The starting design is a 90-residue, three-helix minibinder directed at a DUF4114 domain-containing protein from Bacillaceae. All structures and binding outcomes here are predictions, with no experimental measurements behind them.

Target sequence: MGFGPDRSNPLMNNQVGKVIVPPGKRANFTFSADANWENAVCIYPEGSEALLIEKGNYRRSLSDFSTPENNTGINQSFIVSGWHKRGEPSGSLPWIQSALQERPNSGGHDLNFGFEDAGDGDYNDMHVTVDIVD

Starting binder: QSESMRERLRRAATALSALLSIAIYILQNGDDDDDERINEETVLRYLRRYLRRFRYYRRRSGSDDPSFRRIVARAAEALRRFRRKFRRRQ

Here is the predicted structure of the unmutated complex.
């Protein structure tokens, strides 16, 4: 079980992306946002309520998250969730988990996660790409 | 249906492996990410908690898988690095 941004809301599992990093590999996560509303992405280890990486278009950065080489000899598993606030950016509005659309093999990336905050259904409000590299 | 100790051990190892990646990322990039929320005490608490769980399941499963030794060593190293960083900021 995980949490949304600022650890404010429990995660609901049905709209999350999953990233597996095999031994000897690393993952590069890139982020982009095309939304007026505040959007965020959280990344955490599968099977834990542990550390969150939080990215977003307001009050957070969209800088890359790059893992070190997986030198543990076993798979790593990360859960990716998208979140938004309805309306203008505001610290007081509640976080709402965004709907997910996966677009594998799109744009030359290994994984593509699109999140939608309530707009036109193009799933571009927050976008995460993942590449599994040496 | 019941979950074996070996299955619990593998899940704990997978979670601990991914926790290490996040912890190392924070150690390497925490000062450079203006909006990234970093709490060293929280990182230490989660690393200790999950390492304790992993050791418990490993002991009860009787596993001697070499990859599990590596995970313990890496977790101990990460804990030392976080403790040094926290002490330095006093």
């Amino acid at each position: 079980m995980g949490f949304g941004p600022d650890r404010s809301n429990p995660l609901m599992n049905n709209q999350v992306g999953k990233v597996i990093v095999p031994p000897g590999k690393r993952a590069n996560f890139t982020f982009s946002a095309d939304a007026n509303w505040e959007n965020a992405v959280c990344i955490y280890p599968e099977g834990s309520e542990a550390l969150l990486i939080e990215k977003g278009n307001y009050r957070r950065s969209l800088s890359d998250f790059s893992t070190p080489e997986n030198n543990t000899g076993i798979n790593q598993s990360f859960i990716v969730s998208g979140w938004h606030k309805r309306g203008e950016p505001s610290g007081s509005l509640p976080w709402i988990q965004s709907a997910l659309q996966e677009r594998p093999n799109s744009g030359g990336h290994d994984l593509n996660f699109g999140f939608e905050d309530a707009g036109d259904g193009d799933y571009n409000d927050m976008h995460v790409t993942v590449d599994i590299v040496d | 249906q019941s979950e074996s100790m070996r299955e619990r051990l593998r899940r704990a190892a997978t979670a601990l492996s991914a926790l290490l990646s996040i912890a190392i990322y924070i150690l390497q990039n925490g000062d450079d990410d203006d909006d990234e929320r970093i709490n060293e005490e929280t990182v230490l608490r989660y690393l200790r908690r999950y390492l304790r769980r992993f050791r418990y399941y490993r002991r009860r499963s009787g596993s001697d898988d070499p990859s599990f030794r590596r995970i313990v060593a890496r977790a101990a190293e990460a804990l030392r690095r976080f403790r040094r960083k926290f002490r330095r900021r006093q």

Helix 1 supplies the center of the interface. Binder A18 and I22 rest against target P45 and F78, binder S17 and S21 hydrogen-bond to target Q76, and binder Y25 lies on target I53 and F65. Helix 2 covers target S48 to L51, and helix 3 meets the target loop from N71 to I74. Each mutant is built on, and compared with, the parent sequence, meaning the best design up to that point.

## Mutant 1: V43W

For the V43W mutant, predicted affinity declines. The valine in helix 2 touches target L51; tryptophan keeps that contact, reaches target A50 and hydrogen-bonds to the L51 backbone. However, binder S21 and I22 lose some packing, suggesting that the large ring unsettles helix 1.

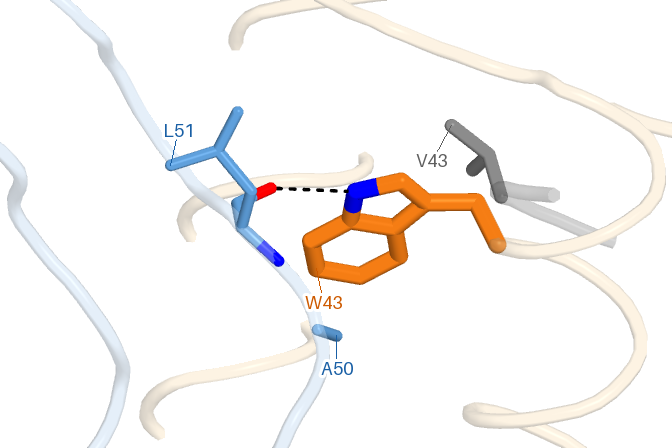
V43W beside target A50 and L51, with the old side chain in gray, the new one in orange and target residues in blue. Only one of the repeated predictions is pictured each time, with dashes for its possible hydrogen bonds; the text counts only contacts that most of the models share.

## Mutant 2: I26N and D35L

Together, I26N and D35L appear to impair predicted binding severely. In the parent, I26 in helix 1 grazes target I53, and loop residue D35 grazes target S61. The mutant cannot be placed reliably, and these marginal contacts do not explain the loss.

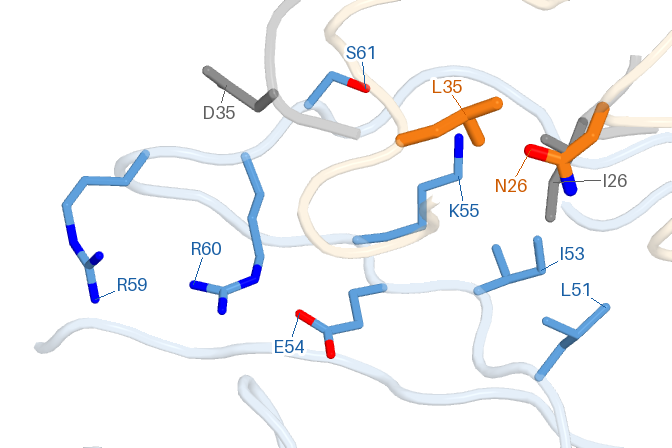
I26N and D35L overlaid on the parent's pose, near target I53, K55, R60 and S61.

## Mutant 3: R37N

The binder is altered by R37N. Its predicted grip stays about as it was, and the parent is retained. The loop arginine forms a salt bridge with target D6 but also sits near the like charge of target R60. Asparagine makes no lasting contact, so the lost attraction and repulsion may cancel.

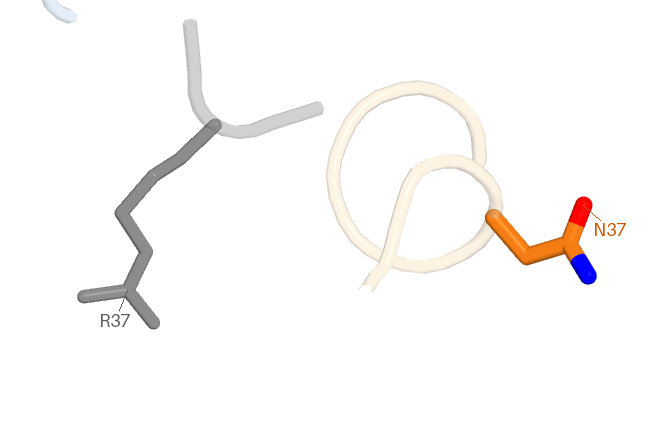
R37N, with the parent overlaid on the mutant's pose and no target residue near enough to draw.

## Mutant 4: E36Q

As far as predicted binding goes, E36Q is neutral, and it is not adopted. The loop glutamate has no stable partner, and glutamine only brushes target I53 and K55, so this charge seems to matter little.

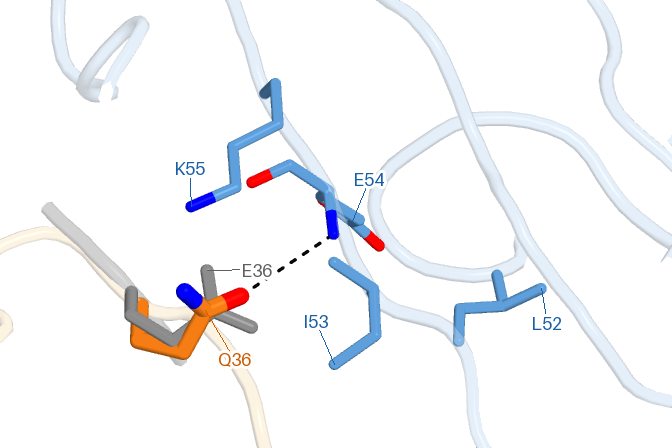
E36Q near target L52, I53, E54 and K55.

## Mutant 5: S21F

For the S21F mutant, computed affinity declines sharply. The serine fits among target T67, P68 and F78 while hydrogen-bonding to target Q76. A phenyl ring cannot make that bond and is probably too large, although no dependable pose is available to confirm this.

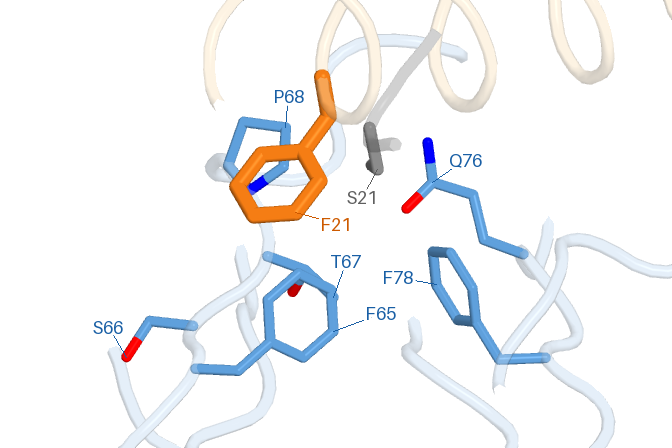
S21F among target F65, T67, P68, Q76 and F78.

## Mutant 6: S21N and D33S

S21N with D33S appears to impair modelled binding. Binder D33, in a loop, only skims target S61, which makes the larger amide at the closely surrounded position 21 the likelier cause. The mutations are not separated, however, and the mutant's placement is uncertain.

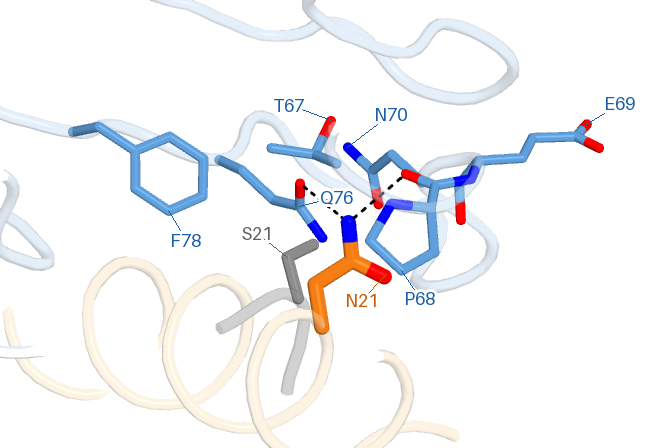
S21N among target T67, P68, Q76 and F78.

## Mutant 7: A18S

The binder is altered by A18S. Its predicted grip tightens greatly, and this mutant becomes the parent sequence. Serine preserves alanine's packing against target P45 and F78, touches target Q76 and adds a hydrogen bond to the backbone of target S77. A small hydroxyl plausibly satisfies this strand's backbone without crowding it.

Nearby contacts also rearrange. Binder S17 trades a hydrogen bond to target Q76 for one to the target I74 backbone, binder F68 meets that same isoleucine, and binder Y46 reaches target S48. Binder S21 leaves target T67 and P68.

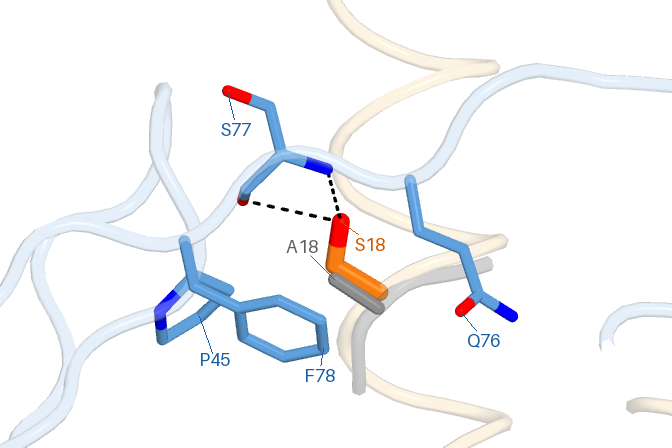
A18S beside target P45, Q76, S77 and F78.

## Mutant 8: I22L and Y25I

In terms of predicted binding, I22L with Y25I is neutral, leaving the parent unchanged. Binder position 22 moves from target L52 and F78 to target P45 and L51, while isoleucine at 25 keeps tyrosine's contacts with target F65 and P68. This nonpolar surface seems to accept either pair.

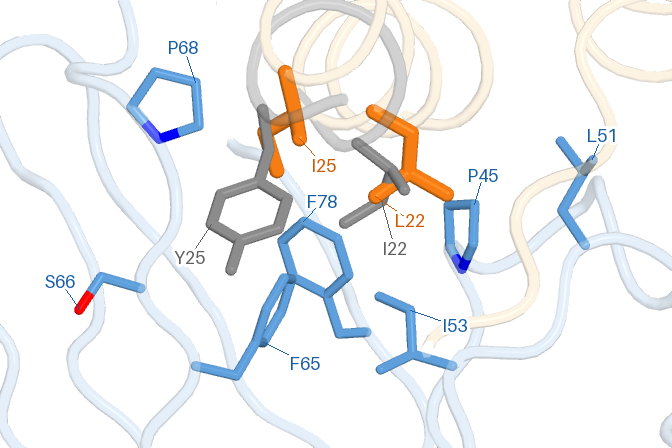
I22L and Y25I against target P45, L51, F65, P68 and F78.

## Mutant 9: I22Y

For the I22Y mutant, predicted affinity falls steeply. Isoleucine contacts target L52 and F78, whereas tyrosine spreads over target P45, L51, I53, F65 and F78. The broader contact does not account for the loss; burying a bulky ring and its hydroxyl in a hydrophobic patch may be costly.

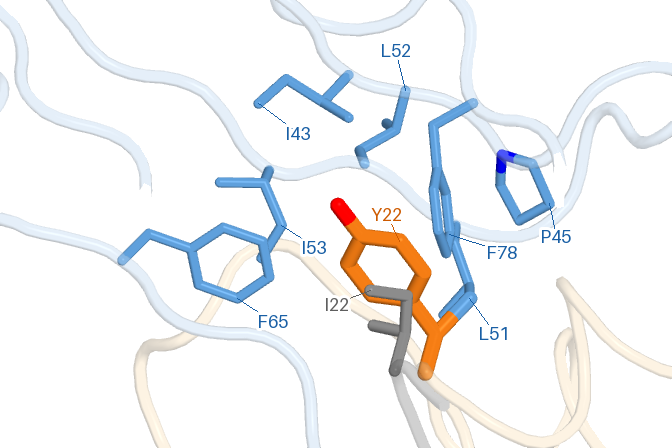
I22Y among target P45, L51, L52, I53, F65 and F78.

## Mutant 10: N39L

N39L appears to impair computed binding greatly. The loop asparagine has no persistent target contact, and leucine scarcely reaches target L51. Yet the binder shifts, and its Y46 loses target S48. Asparagine may support a loop shape that positions helix 2.

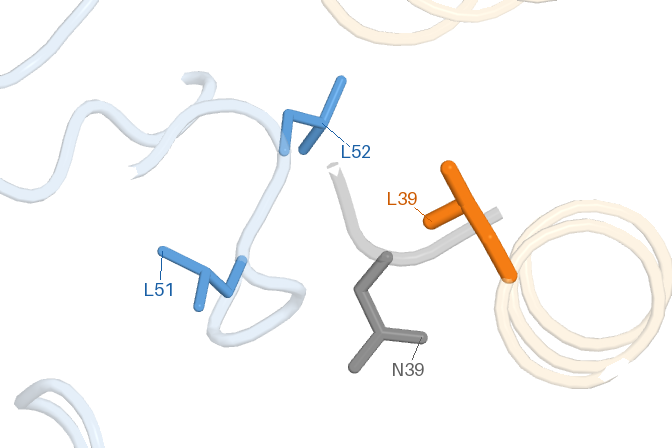
N39L near target L51 and L52.

## Mutant 11: S21F

The binder, now carrying A18S, is altered by S21F. Its predicted grip is again much loosened. Serine touches only target F78 in this parent, while phenylalanine also reaches target L52, F65, T67 and P68. Binder I24 loses its contact with target P68, consistent with the ring crowding out a neighbor.

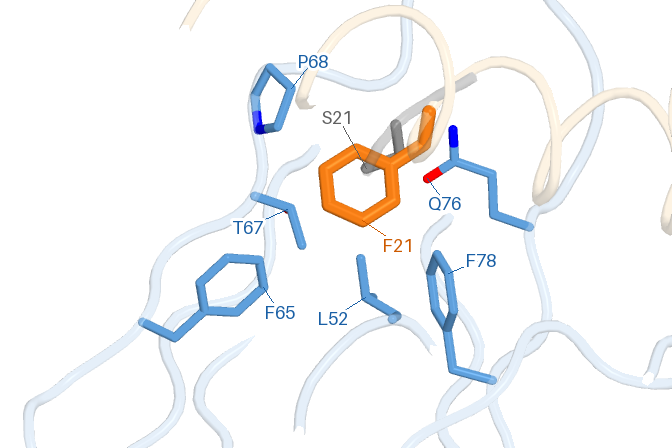
S21F among target L52, F65, T67, P68 and F78.

## Mutant 12: S18Y and R74L

As far as predicted binding goes, S18Y with R74L is strongly detrimental. Tyrosine hydrogen-bonds to the backbone of target L51 in place of target S77. In helix 3, leucine keeps only a trace of arginine's contact with target N71. Either change could contribute.

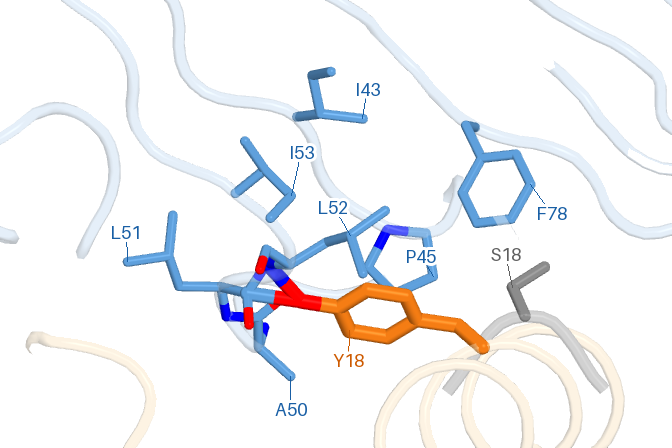
S18Y beside target P45, L51, L52 and F78.

## Mutant 13: F68Y

For the F68Y mutant, modelled affinity holds steady, and the parent keeps F68. Both rings lie against target I74, and the added hydroxyl finds no hydrogen-bond partner on the target.

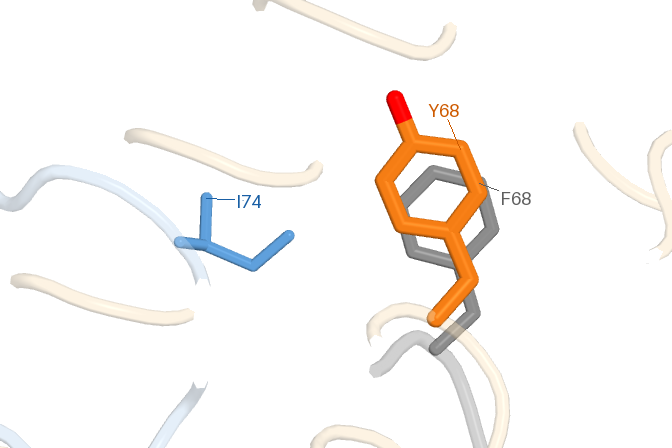
F68Y against target I74.

## Mutant 14: R37Q and F68L

R37Q with F68L appears to weaken predicted binding substantially. Glutamine preserves the contact that arginine makes with target E54 in this parent, but leucine nearly loses target I74. Binder S17 also loses its bond to the I74 backbone. Since R37N is tolerated in the earlier parent, the missing ring is the likelier cause, though it is not tested alone.

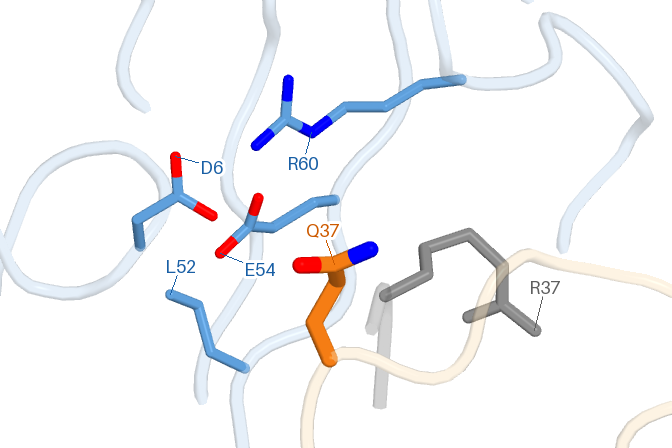
R37Q near target D6, E54 and R60, with the parent overlaid on the mutant's pose.

## Mutant 15: T14N and S18M

The binder is altered by T14N and S18M, and its computed grip loosens greatly. Threonine only grazes target I74 to S77, whereas asparagine hydrogen-bonds to the backbones of target E46 and S77. Methionine extends to target L52 but gives up serine's hydrogen bond. As with S18Y, bulk at binder position 18 may be responsible, although both mutants carry a second change.

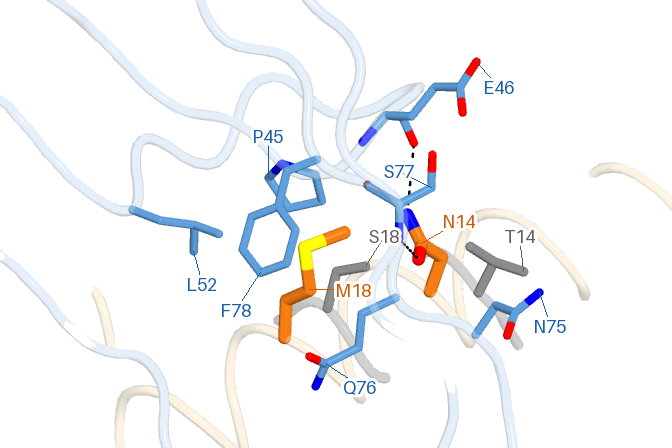
T14N and S18M beside target P45, E46, L52, S77 and F78.

## Mutant 16: S21A and I71L

For predicted binding, S21A with I71L is beneficial, and both mutations join the parent sequence. Alanine retains serine's contact with target F78. In helix 3, leucine stays on target T72 but leaves target I74. With no hydrogen bond from S21 to the target in the preceding parent, a methyl group may suit the aromatic neighbor better, but neither mutation can be credited alone.

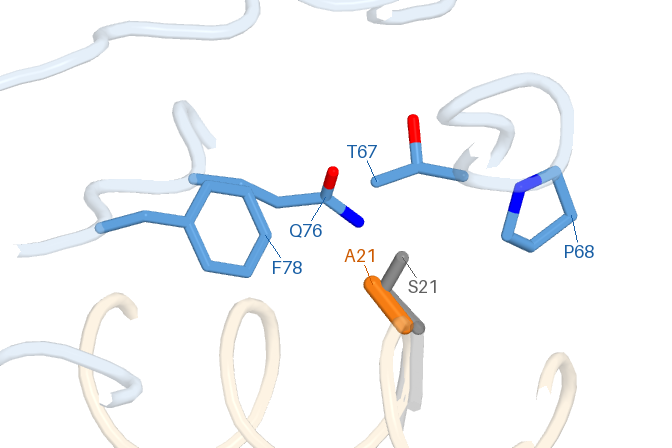
S21A beside target T67, P68, Q76 and F78.

## Mutant 17: I24V

For the I24V mutant, predicted affinity is about unchanged, and the mutation is not carried forward. Both side chains rest on target P68, so isoleucine's extra carbon seems dispensable.

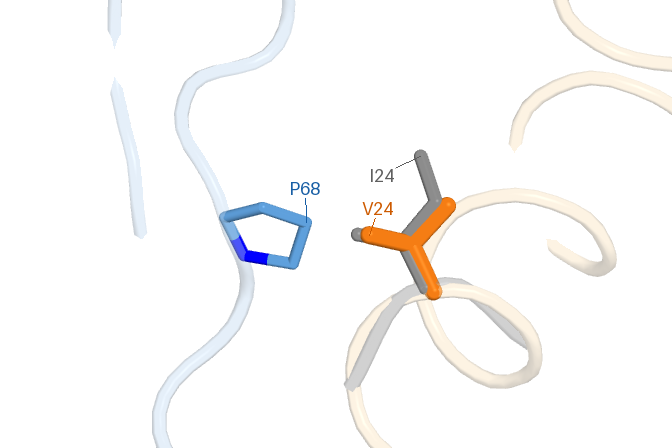
I24V against target P68.

## The final design and what the target favors

The best design carries A18S, S21A and I71L. It is predicted to bind far better than the starting design, and its interface is modelled with confidence.

Final binder: QSESMRERLRRAATALSSLLAIAIYILQNGDDDDDERINEETVLRYLRRYLRRFRYYRRRSGSDDPSFRRLVARAAEALRRFRRKFRRRQ

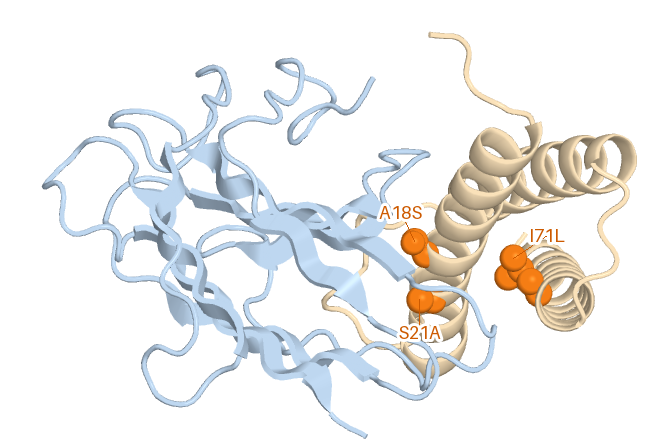
The final complex, with the target in pale blue, the binder in pale orange and the side chains changed by A18S, S21A and I71L as orange spheres.

The predictions favor small side chains where helix 1 crosses target P45 and the target's Q76 to F78 strand. Serine at binder position 18, bonded to the target S77 backbone, gives the only gain traced to a single mutation, and binder S17 adds hydrogen bonds to target T72 and Q76. Binder position 21 suits alanine or serine against target F78.

Around this center, the models favor hydrophobic packing: isoleucine or valine at binder position 24 on target P68, and binder I22 and Y25 on target I53 and F65, with the L22 and I25 pair also tolerated. Helix 3 seems to prefer an aromatic ring at position 68 against target I74, with binder L71 and R74 meeting target T72 and N71. Binder Y46 and Y50 cover target A50 and S48.

The predictions disfavor large aromatics at binder positions 21, 22 and 43, and probably bulk at 18, even when these add contacts. They also argue against N39L and the I26N and D35L pair, which lower predicted binding sharply although the replaced residues have little or no contact with the target.